# Design review: a minibinder for a winged helix regulator

The target was a winged helix family transcriptional regulator from Enterobacterales.

Target sequence: MSYGGYMDNKLHGFLIGSDIQVDINNKRLIRVSSGNSDKILNFSAVVLKDIVMKLLIYILTNARDDVVSKEEILKNVWDDNNLSSSNQRLWQVVNELKEKLSLIGISPDFIVNQRGKGYKVNHSYITPLYYKESNYV

Starting binder sequence: NELEQLRKEIRPLKHALEIVAQVLKDNPDLIFKARVEIFPDFAKVTVYFAGGGIEIIYVDEKGNQKRFKN

Predicted structure:
Amino acid sequence: MSYGGYMDNKLHGFLIGSDIQVDINNKRLIRVSSGNSDKILNFSAVVLKDIVMKLLIYILTNARDDVVSKEEILKNVWDDNNLSSSNQRLWQVVNELKEKLSLIGISPDFIVNQRGKGYKVNHSYITPLYYKESNYV
Amino acid sequence: NELEQLRKEIRPLKHALEIVAQVLKDNPDLIFKARVEIFPDFAKVTVYFAGGGIEIIYVDEKGNQKRFKN
Repeated sequence: MSYGGYMDNKLHGFLIGSDIQVDINNKRLIRVSSGNSDKILNFSAVVLKDIVMKLLIYILTNARDDVVSKEEILKNVWDDNNLSSSNQRLWQVVNELKEKLSLIGISPDFIVNQRGKGYKVNHSYITPLYYKESNYV
Repeated sequence: NELEQLRKEIRPLKHALEIVAQVLKDNPDLIFKARVEIFPDFAKVTVYFAGGGIEIIYVDEKGNQKRFKN
């Protein structure tokens, strides 16, 4: 992967709403909220398998405004990464992703299967997070 | 000396966040919940495991820990 042309645009993760972070490098979802005092922090965290995180990244990147087809997902998440793909495998990974999202407090309706078309995100506050990795700082 | 006092007050929080990060690393297939309570010279981390287990960890500004399991 070329690093020079992509350093300032390297995707670090996503913010979903105001309190849930998708942390790509550590393959986890983290929710941080205040308790009933400014001296109390509540954490909820769930770790995702590689394939589940790859699926999430693809959907959050490409399915916010548009539906992405099952074929596009299979190609970009499995085939282009030299992984065996099938509709059954996709379905299993989508279900695992929905379960993990539910555990961190995101509704199963966050990912919508539009029958005959593919998948879409049902949420208006998804913010990509980038960091500057380059420079001989 | 206000700066040094502020540093002492922040250090237990830093250590508590490191504890939470380590719990996440040690439990890759498990949801966990953690509660961090901040006091002037220590923090209390309560970790709730999916199986119902609870671990309470007190950490001071130097990073010394006392752990209690239930």

All structures and binding outcomes here were predicted by a model, and none was measured in an experiment.

## 1. Lys33Ala and Ile38Gln

Both edits fell in the binder's first strand, where Lys33 grazed target Phe43 and Ser44, and Ile38 lay against target Lys39, sharing a backbone hydrogen bond with it. The mutant ranked about level with the start, which remained the running best. Ala33 and Gln38 kept those contacts, probably because backbone pairing here asked little of either side chain.

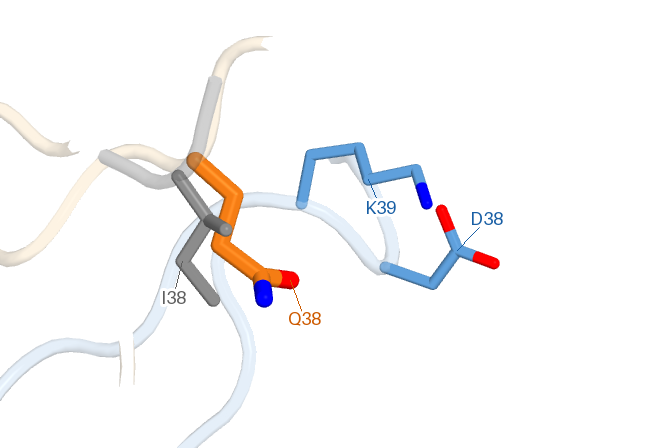
Ile38Gln beside target Asp38 and Lys39, with the old side chain gray, the new one orange and target residues blue. Only one of the repeated predictions is pictured each time, with dashes for its possible hydrogen bonds; the text counts only contacts that most of the models share.

## 2. Leu17Tyr and Lys33Asn

Leu17, in the binder's first helix, rested on target Phe43, while Lys33 brushed that ring and target Ser44. Predicted binding was weaker. The model could not place the mutant reliably; tyrosine may have crowded the ring, or asparagine, a poor strand former, may have loosened the strand.

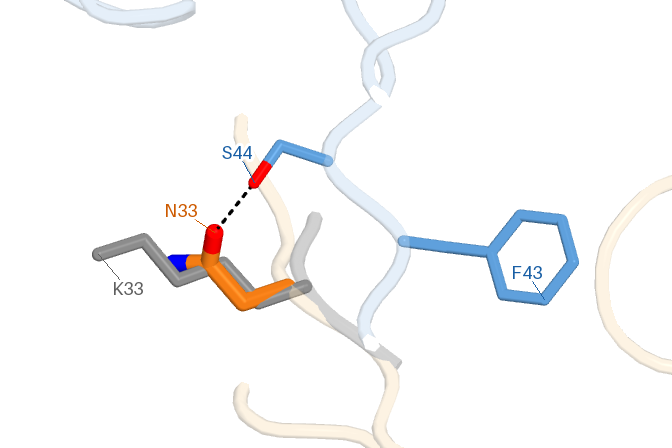
Lys33Asn with target Phe43 and Ser44.

## 3. Arg35His and Glu37Leu

On the binder's first strand, Arg35 lay against target Ile40, and Glu37 lightly touched target Lys39 and Ile40. This mutant ranked far worse. Its bound position was uncertain, leaving no contacts to explain the drop, although histidine could have lost the cover that arginine's long stem gave the isoleucine.

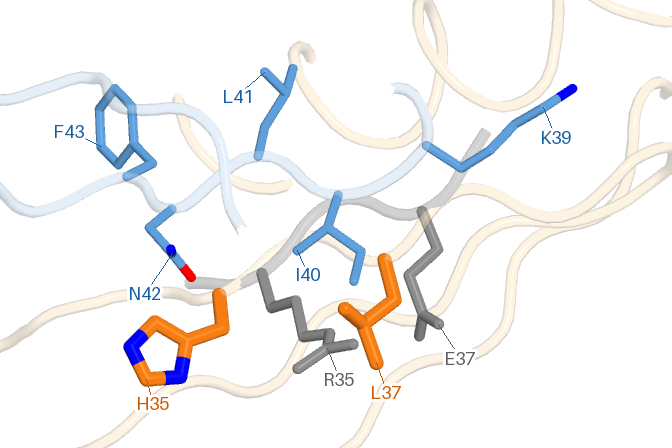
Arg35His and Glu37Leu alongside target Lys39 through Phe43.

## 4. Leu13Phe and Ile31Tyr

The binder's helix residue Leu13 just reached target Leu41, and its loop residue Ile31 leaned on target Leu103. The pair was predicted to be harmless but brought no gain, so it was not kept. Phe13 settled against target Leu41, and Tyr31 against target Val46 and Leu103. Extra hydrophobic contact at these sites apparently added little.

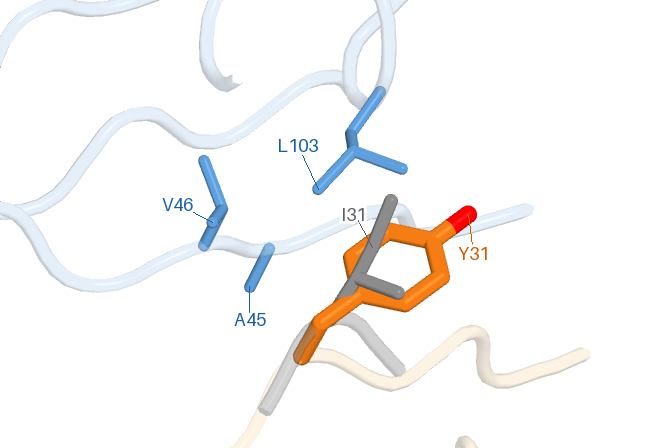
Ile31Tyr with target Ala45, Val46 and Leu103.

## 5. Leu24Asn and Phe32Ile

Leu24, on the binder's helix, sat against target Arg28 and Val47. Phe32, on its first strand, covered target Ala45 and paired with that residue's backbone. The mutant was less likely to bind, by the model. No dependable complex emerged, perhaps because a polar asparagine and a smaller isoleucine offered less nonpolar surface.

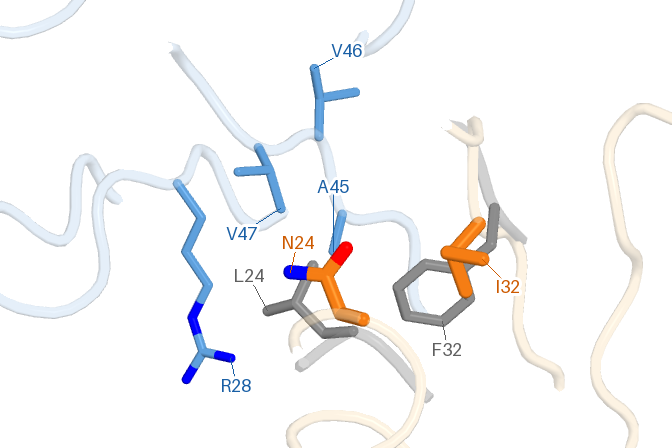
Leu24Asn and Phe32Ile with target Arg28, Ala45, Val46 and Val47.

## 6. Leu24Phe and Val36Tyr

Binder Leu24 contacted target Arg28 and Val47, while strand residue Val36 paired with the backbone of target Leu41 and pressed against target Phe43. Predicted binding was much weaker. The model found no convincing arrangement. Either aromatic ring may have been too large for a site that had held an aliphatic side chain.

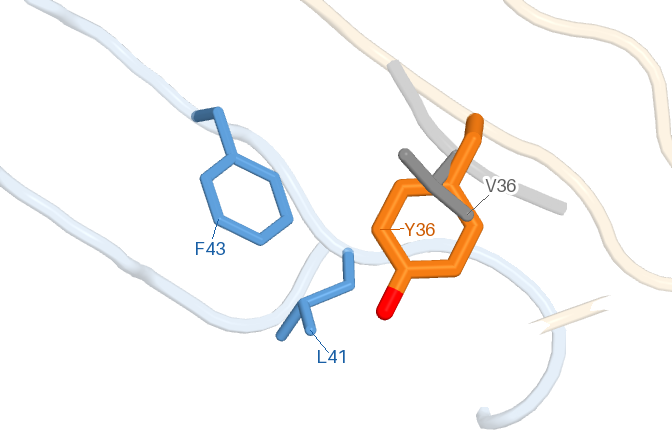
Val36Tyr with target Leu41 and Phe43.

## 7. Asn27Asp and Ala34Leu

In the binder's loop, Asn27 had no lasting contact with the target; in its strand, Ala34 shared a backbone hydrogen bond with target Phe43. The result was a poorer predicted binder, with an unresolved binding mode. Leucine's bulk might have obstructed strand pairing, though the loop's new negative charge could also have mattered.

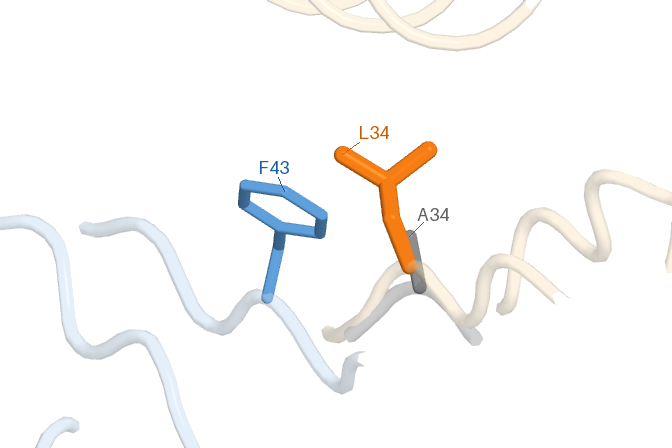
Ala34Leu with target Phe43.

## 8. Leu17Ala and Phe32Gln

Binder Leu17 rested on target Phe43, and binder Phe32 met target Ala45 through both side chain and backbone. Together the edits were predicted to be very harmful. The mutant could not be positioned with confidence. Shortening one hydrophobic residue and making the other polar plausibly stripped cover from the target's nonpolar strand.

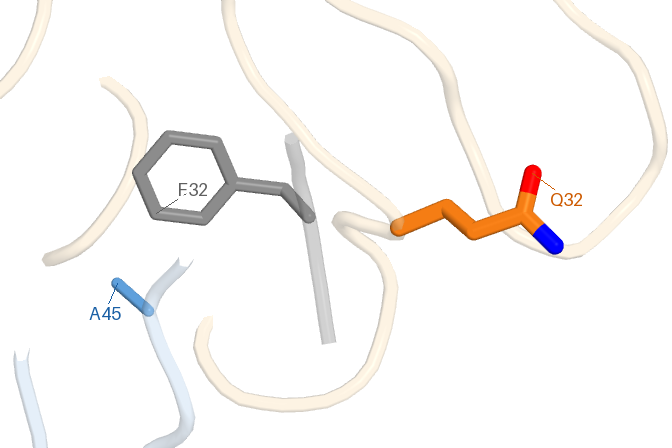
Phe32Gln with target Ala45, the mutant superimposed on the earlier design's pose.

## 9. Leu17Tyr and Val20Leu

Leu17 and Val20, about a turn apart on the binder's helix, both touched target Phe43. The mutant ranked worse than the start. With no trustworthy complex to inspect, crowding of the target's ring by the larger side chains remained only a possibility.

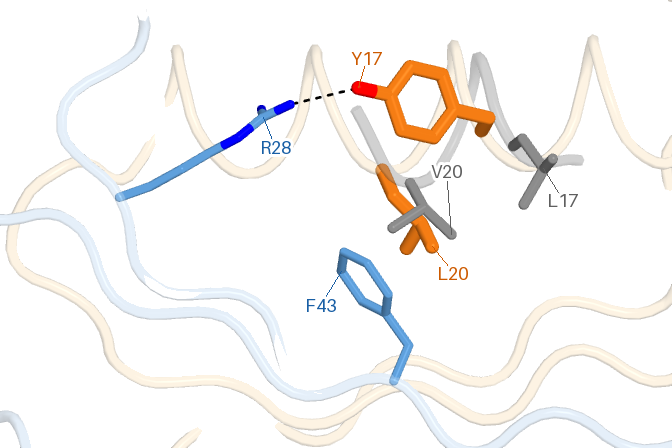
Leu17Tyr and Val20Leu with target Arg28 and Phe43.

## 10. Val20Tyr and Pro28Met

Binder Val20 lay against target Phe43, and loop residue Pro28 skimmed target Val47. By the model, this mutant was far less likely to bind, and its placement was unclear. Tyrosine may have overfilled the space between the helix and the target's ring, though methionine's part could not be separated.

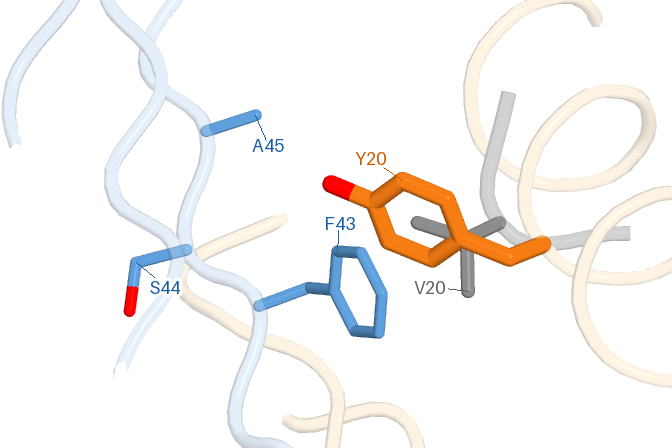
Val20Tyr with target Phe43, Ser44 and Ala45.

## 11. Pro28Ala and Leu30Ala

These binder loop residues made only glancing contact, Pro28 with target Val47 and Leu30 with target Ala45. Predicted binding was stronger, and the mutant became the running best, carrying both alanines forward. Ala28 brushed target Arg28 and Val47, and Ala30 brushed target Ala45 and Val47. Such faint contacts did not explain the gain; a trimmer loop may simply have fitted more easily.

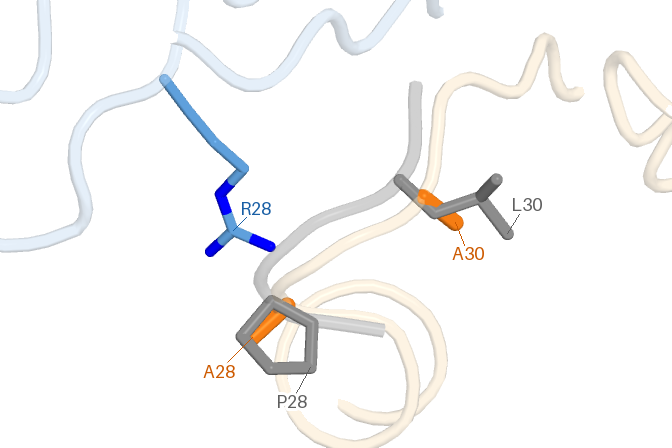
Pro28Ala and Leu30Ala with target Arg28, the old binder superimposed on the new pose.

## 12. Ala30Val and Lys33Gln

In the running best, Ala30 grazed target Ala45 and Val47, and Lys33 now lay along target Ser44. The mutant was a far poorer predicted binder. Val30 brushed only target Val47, while Gln33 stayed against target Ser44, so the contacts changed little for so large a loss. A branched side chain may have constrained the loop, or lysine's charge may have mattered, although its earlier removal in Lys33Ala had been tolerated.

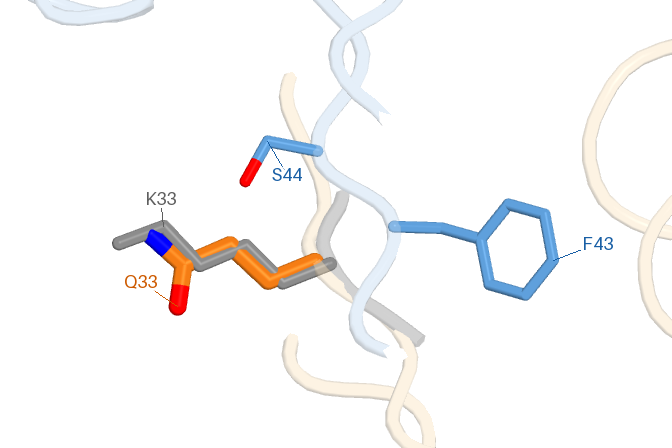
Lys33Gln with target Phe43 and Ser44.

## 13. Asp29Asn and Ile31Asn

Within the binder's loop, Asp29 just reached target Val47, and Ile31 now leaned on target Val46. The pair was predicted to be helpful, and both edits joined the running best. Asn29 kept the light touch, while Asn31 stayed against target Val46 and added a hydrogen bond to the backbone of target Val47. That bond plausibly anchored the loop, though removing the aspartate's charge could have contributed.

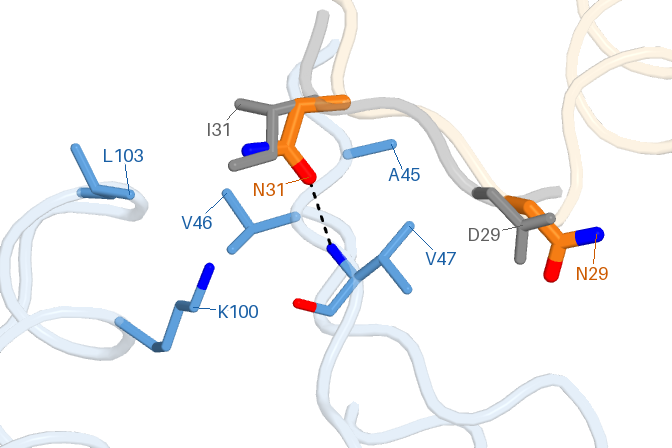
Asp29Asn and Ile31Asn with target Ala45, Val46, Val47, Lys100 and Leu103.

## 14. Val20Ile and Phe32Trp

Binder Val20 touched target Phe43, and binder Phe32 covered target Ala45 while pairing with its backbone. The mutant ranked better and replaced the running best. Ile20 remained on target Phe43, and Trp32 reached that ring too without giving up its hold on target Ala45. Binder Leu17 no longer rested on target Phe43, nor binder Leu24 on target Arg28. The larger indole and isoleucine's extra carbon probably enclosed the ring more snugly, but neither edit was tested alone.

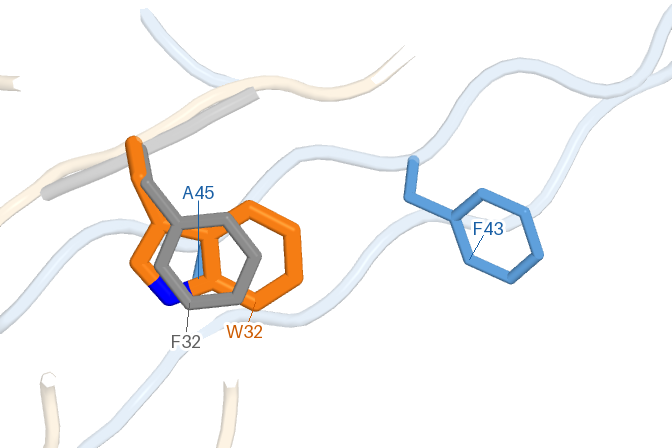
Phe32Trp with target Phe43 and Ala45.

## 15. Ile20Tyr and Leu24Ile

On the binder's helix, Ile20 sat against target Phe43, and the backbone of Leu24 formed a hydrogen bond with target Arg28. Predicted binding was far weaker, and the model settled on no reliable complex. This echoed the earlier mutant carrying Tyr20 and suggested too much bulk there, although isoleucine's branching could also have disturbed the helix at position 24.

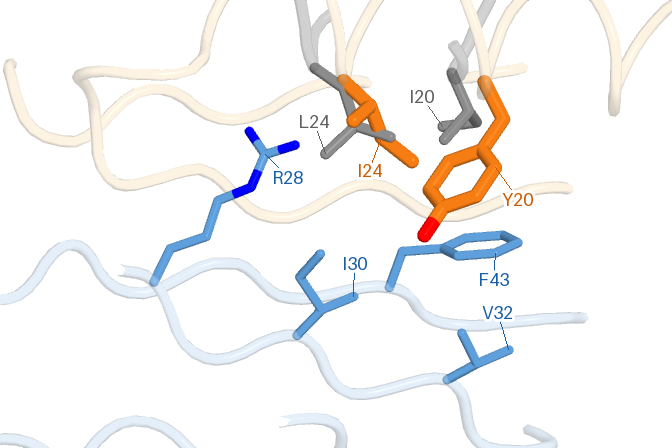
Ile20Tyr and Leu24Ile with target Arg28, Ile30, Val32 and Phe43.

## 16. Ala28Pro and Gly53Asp

Binder Ala28, here returned to proline, had skimmed target Arg28 and Val47. Gly53, in the binder's third strand, had no consistent target contact. The ranking was essentially unchanged, and neither edit was kept. Pro28 made the same light contacts, and Asp53 made no steady ones. Tolerance of proline hinted that Leu30Ala had mattered more in mutant 11, though the surrounding sequence now differed.

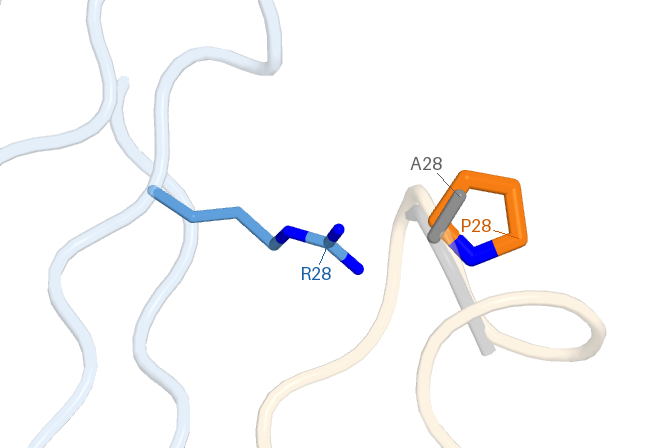
Ala28Pro with target Arg28.

## 17. Glu9His and Ile20Leu

From the binder's helix, Glu9 formed a salt bridge with target Lys39, and Ile20 contacted target Phe43. The model judged the mutant much less likely to bind. His9 only grazed the lysine, Leu20 still met the ring, and binder Leu24 again lay against target Arg28. Losing the salt bridge was a likely cost, since histidine is mostly neutral, but leucine's different shape may have added to it.

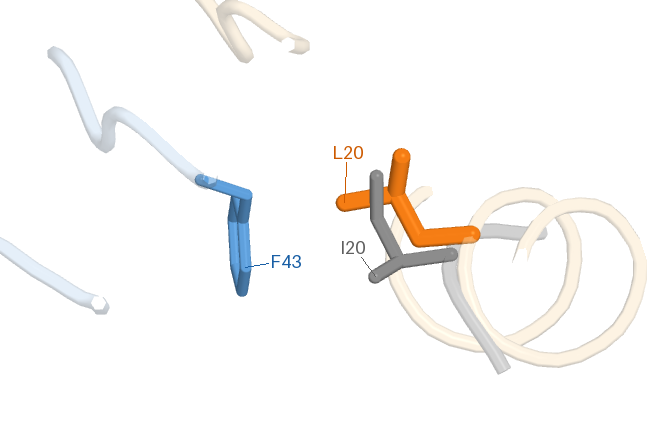
Ile20Leu with target Phe43.

## 18. Ile20Leu and Trp32Phe

Binder Ile20 and Trp32 both pressed on target Phe43, with Trp32 also covering and pairing with target Ala45. This mutant ranked worse, so the running best stood. Phe32 kept the tryptophan's partners and binder Leu24 regained its packing against target Arg28, but Leu20 scarcely reached target Phe43. Looser enclosure of that ring was a plausible cause, to which either edit could have contributed.

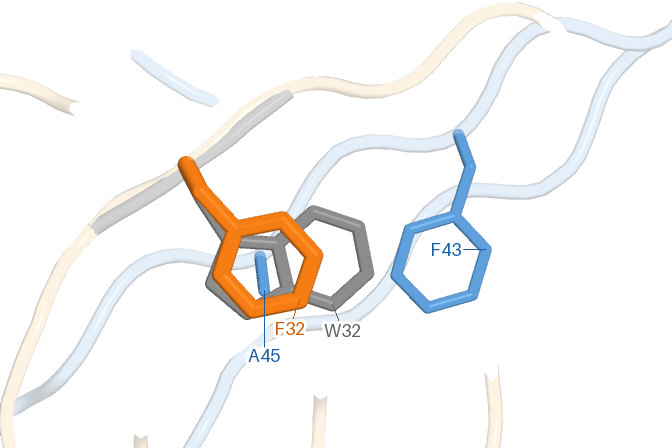
Trp32Phe with target Phe43 and Ala45.

## The best design and what the target wants

Mutant 14 was the best overall, a far better predicted binder than the start, with a confidently modelled interface. It carried Val20Ile, Pro28Ala, Asp29Asn, Leu30Ala, Ile31Asn and Phe32Trp.

Final binder sequence: NELEQLRKEIRPLKHALEIIAQVLKDNANANWKARVEIFPDFAKVTVYFAGGGIEIIYVDEKGNQKRFKN

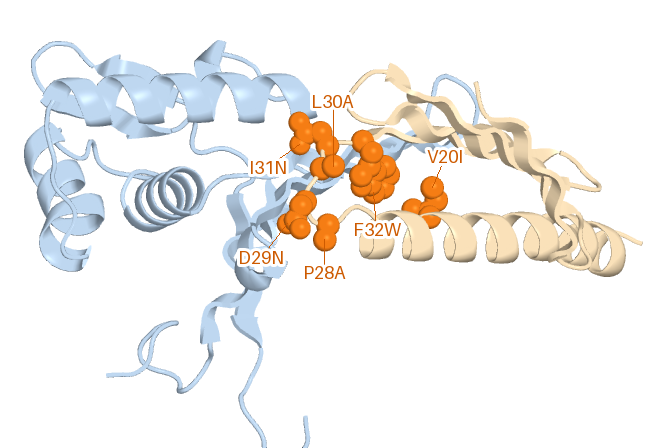
The whole final complex, with the target pale blue, the binder pale orange and side chains that differ from the start as orange spheres.

The predictions favored a binder strand paired along the target, with backbone hydrogen bonds from binder Trp32, Ala34, Val36 and Ile38 to target Ala45, Phe43, Leu41 and Lys39, respectively. Target Phe43 was the hydrophobic center, best surrounded by a compact, beta-branched Ile20, a broad aromatic Trp32 and a small Val36. The long side chains of binder Lys33 and Arg35 lay against target Ser44 and Ile40.

Around that core, the predictions favored a small residue at binder position 30, an asparagine at 31 to bond with the backbone of target Val47, and an acidic residue at 9 facing target Lys39. They also favored keeping binder Leu24, whose backbone bonded to target Arg28.

The binder changes to avoid, all inferred from paired edits, were tyrosine or leucine at 20, added bulk at 34 or 36, valine at 30, a nonaromatic residue at 32, replacement of Glu9, Leu17 or Leu24, and Arg35His with Glu37Leu. Aromatic rings at 13 and 31 added contact without predicted benefit, suggesting that a close fit around target Phe43 mattered more than a larger interface.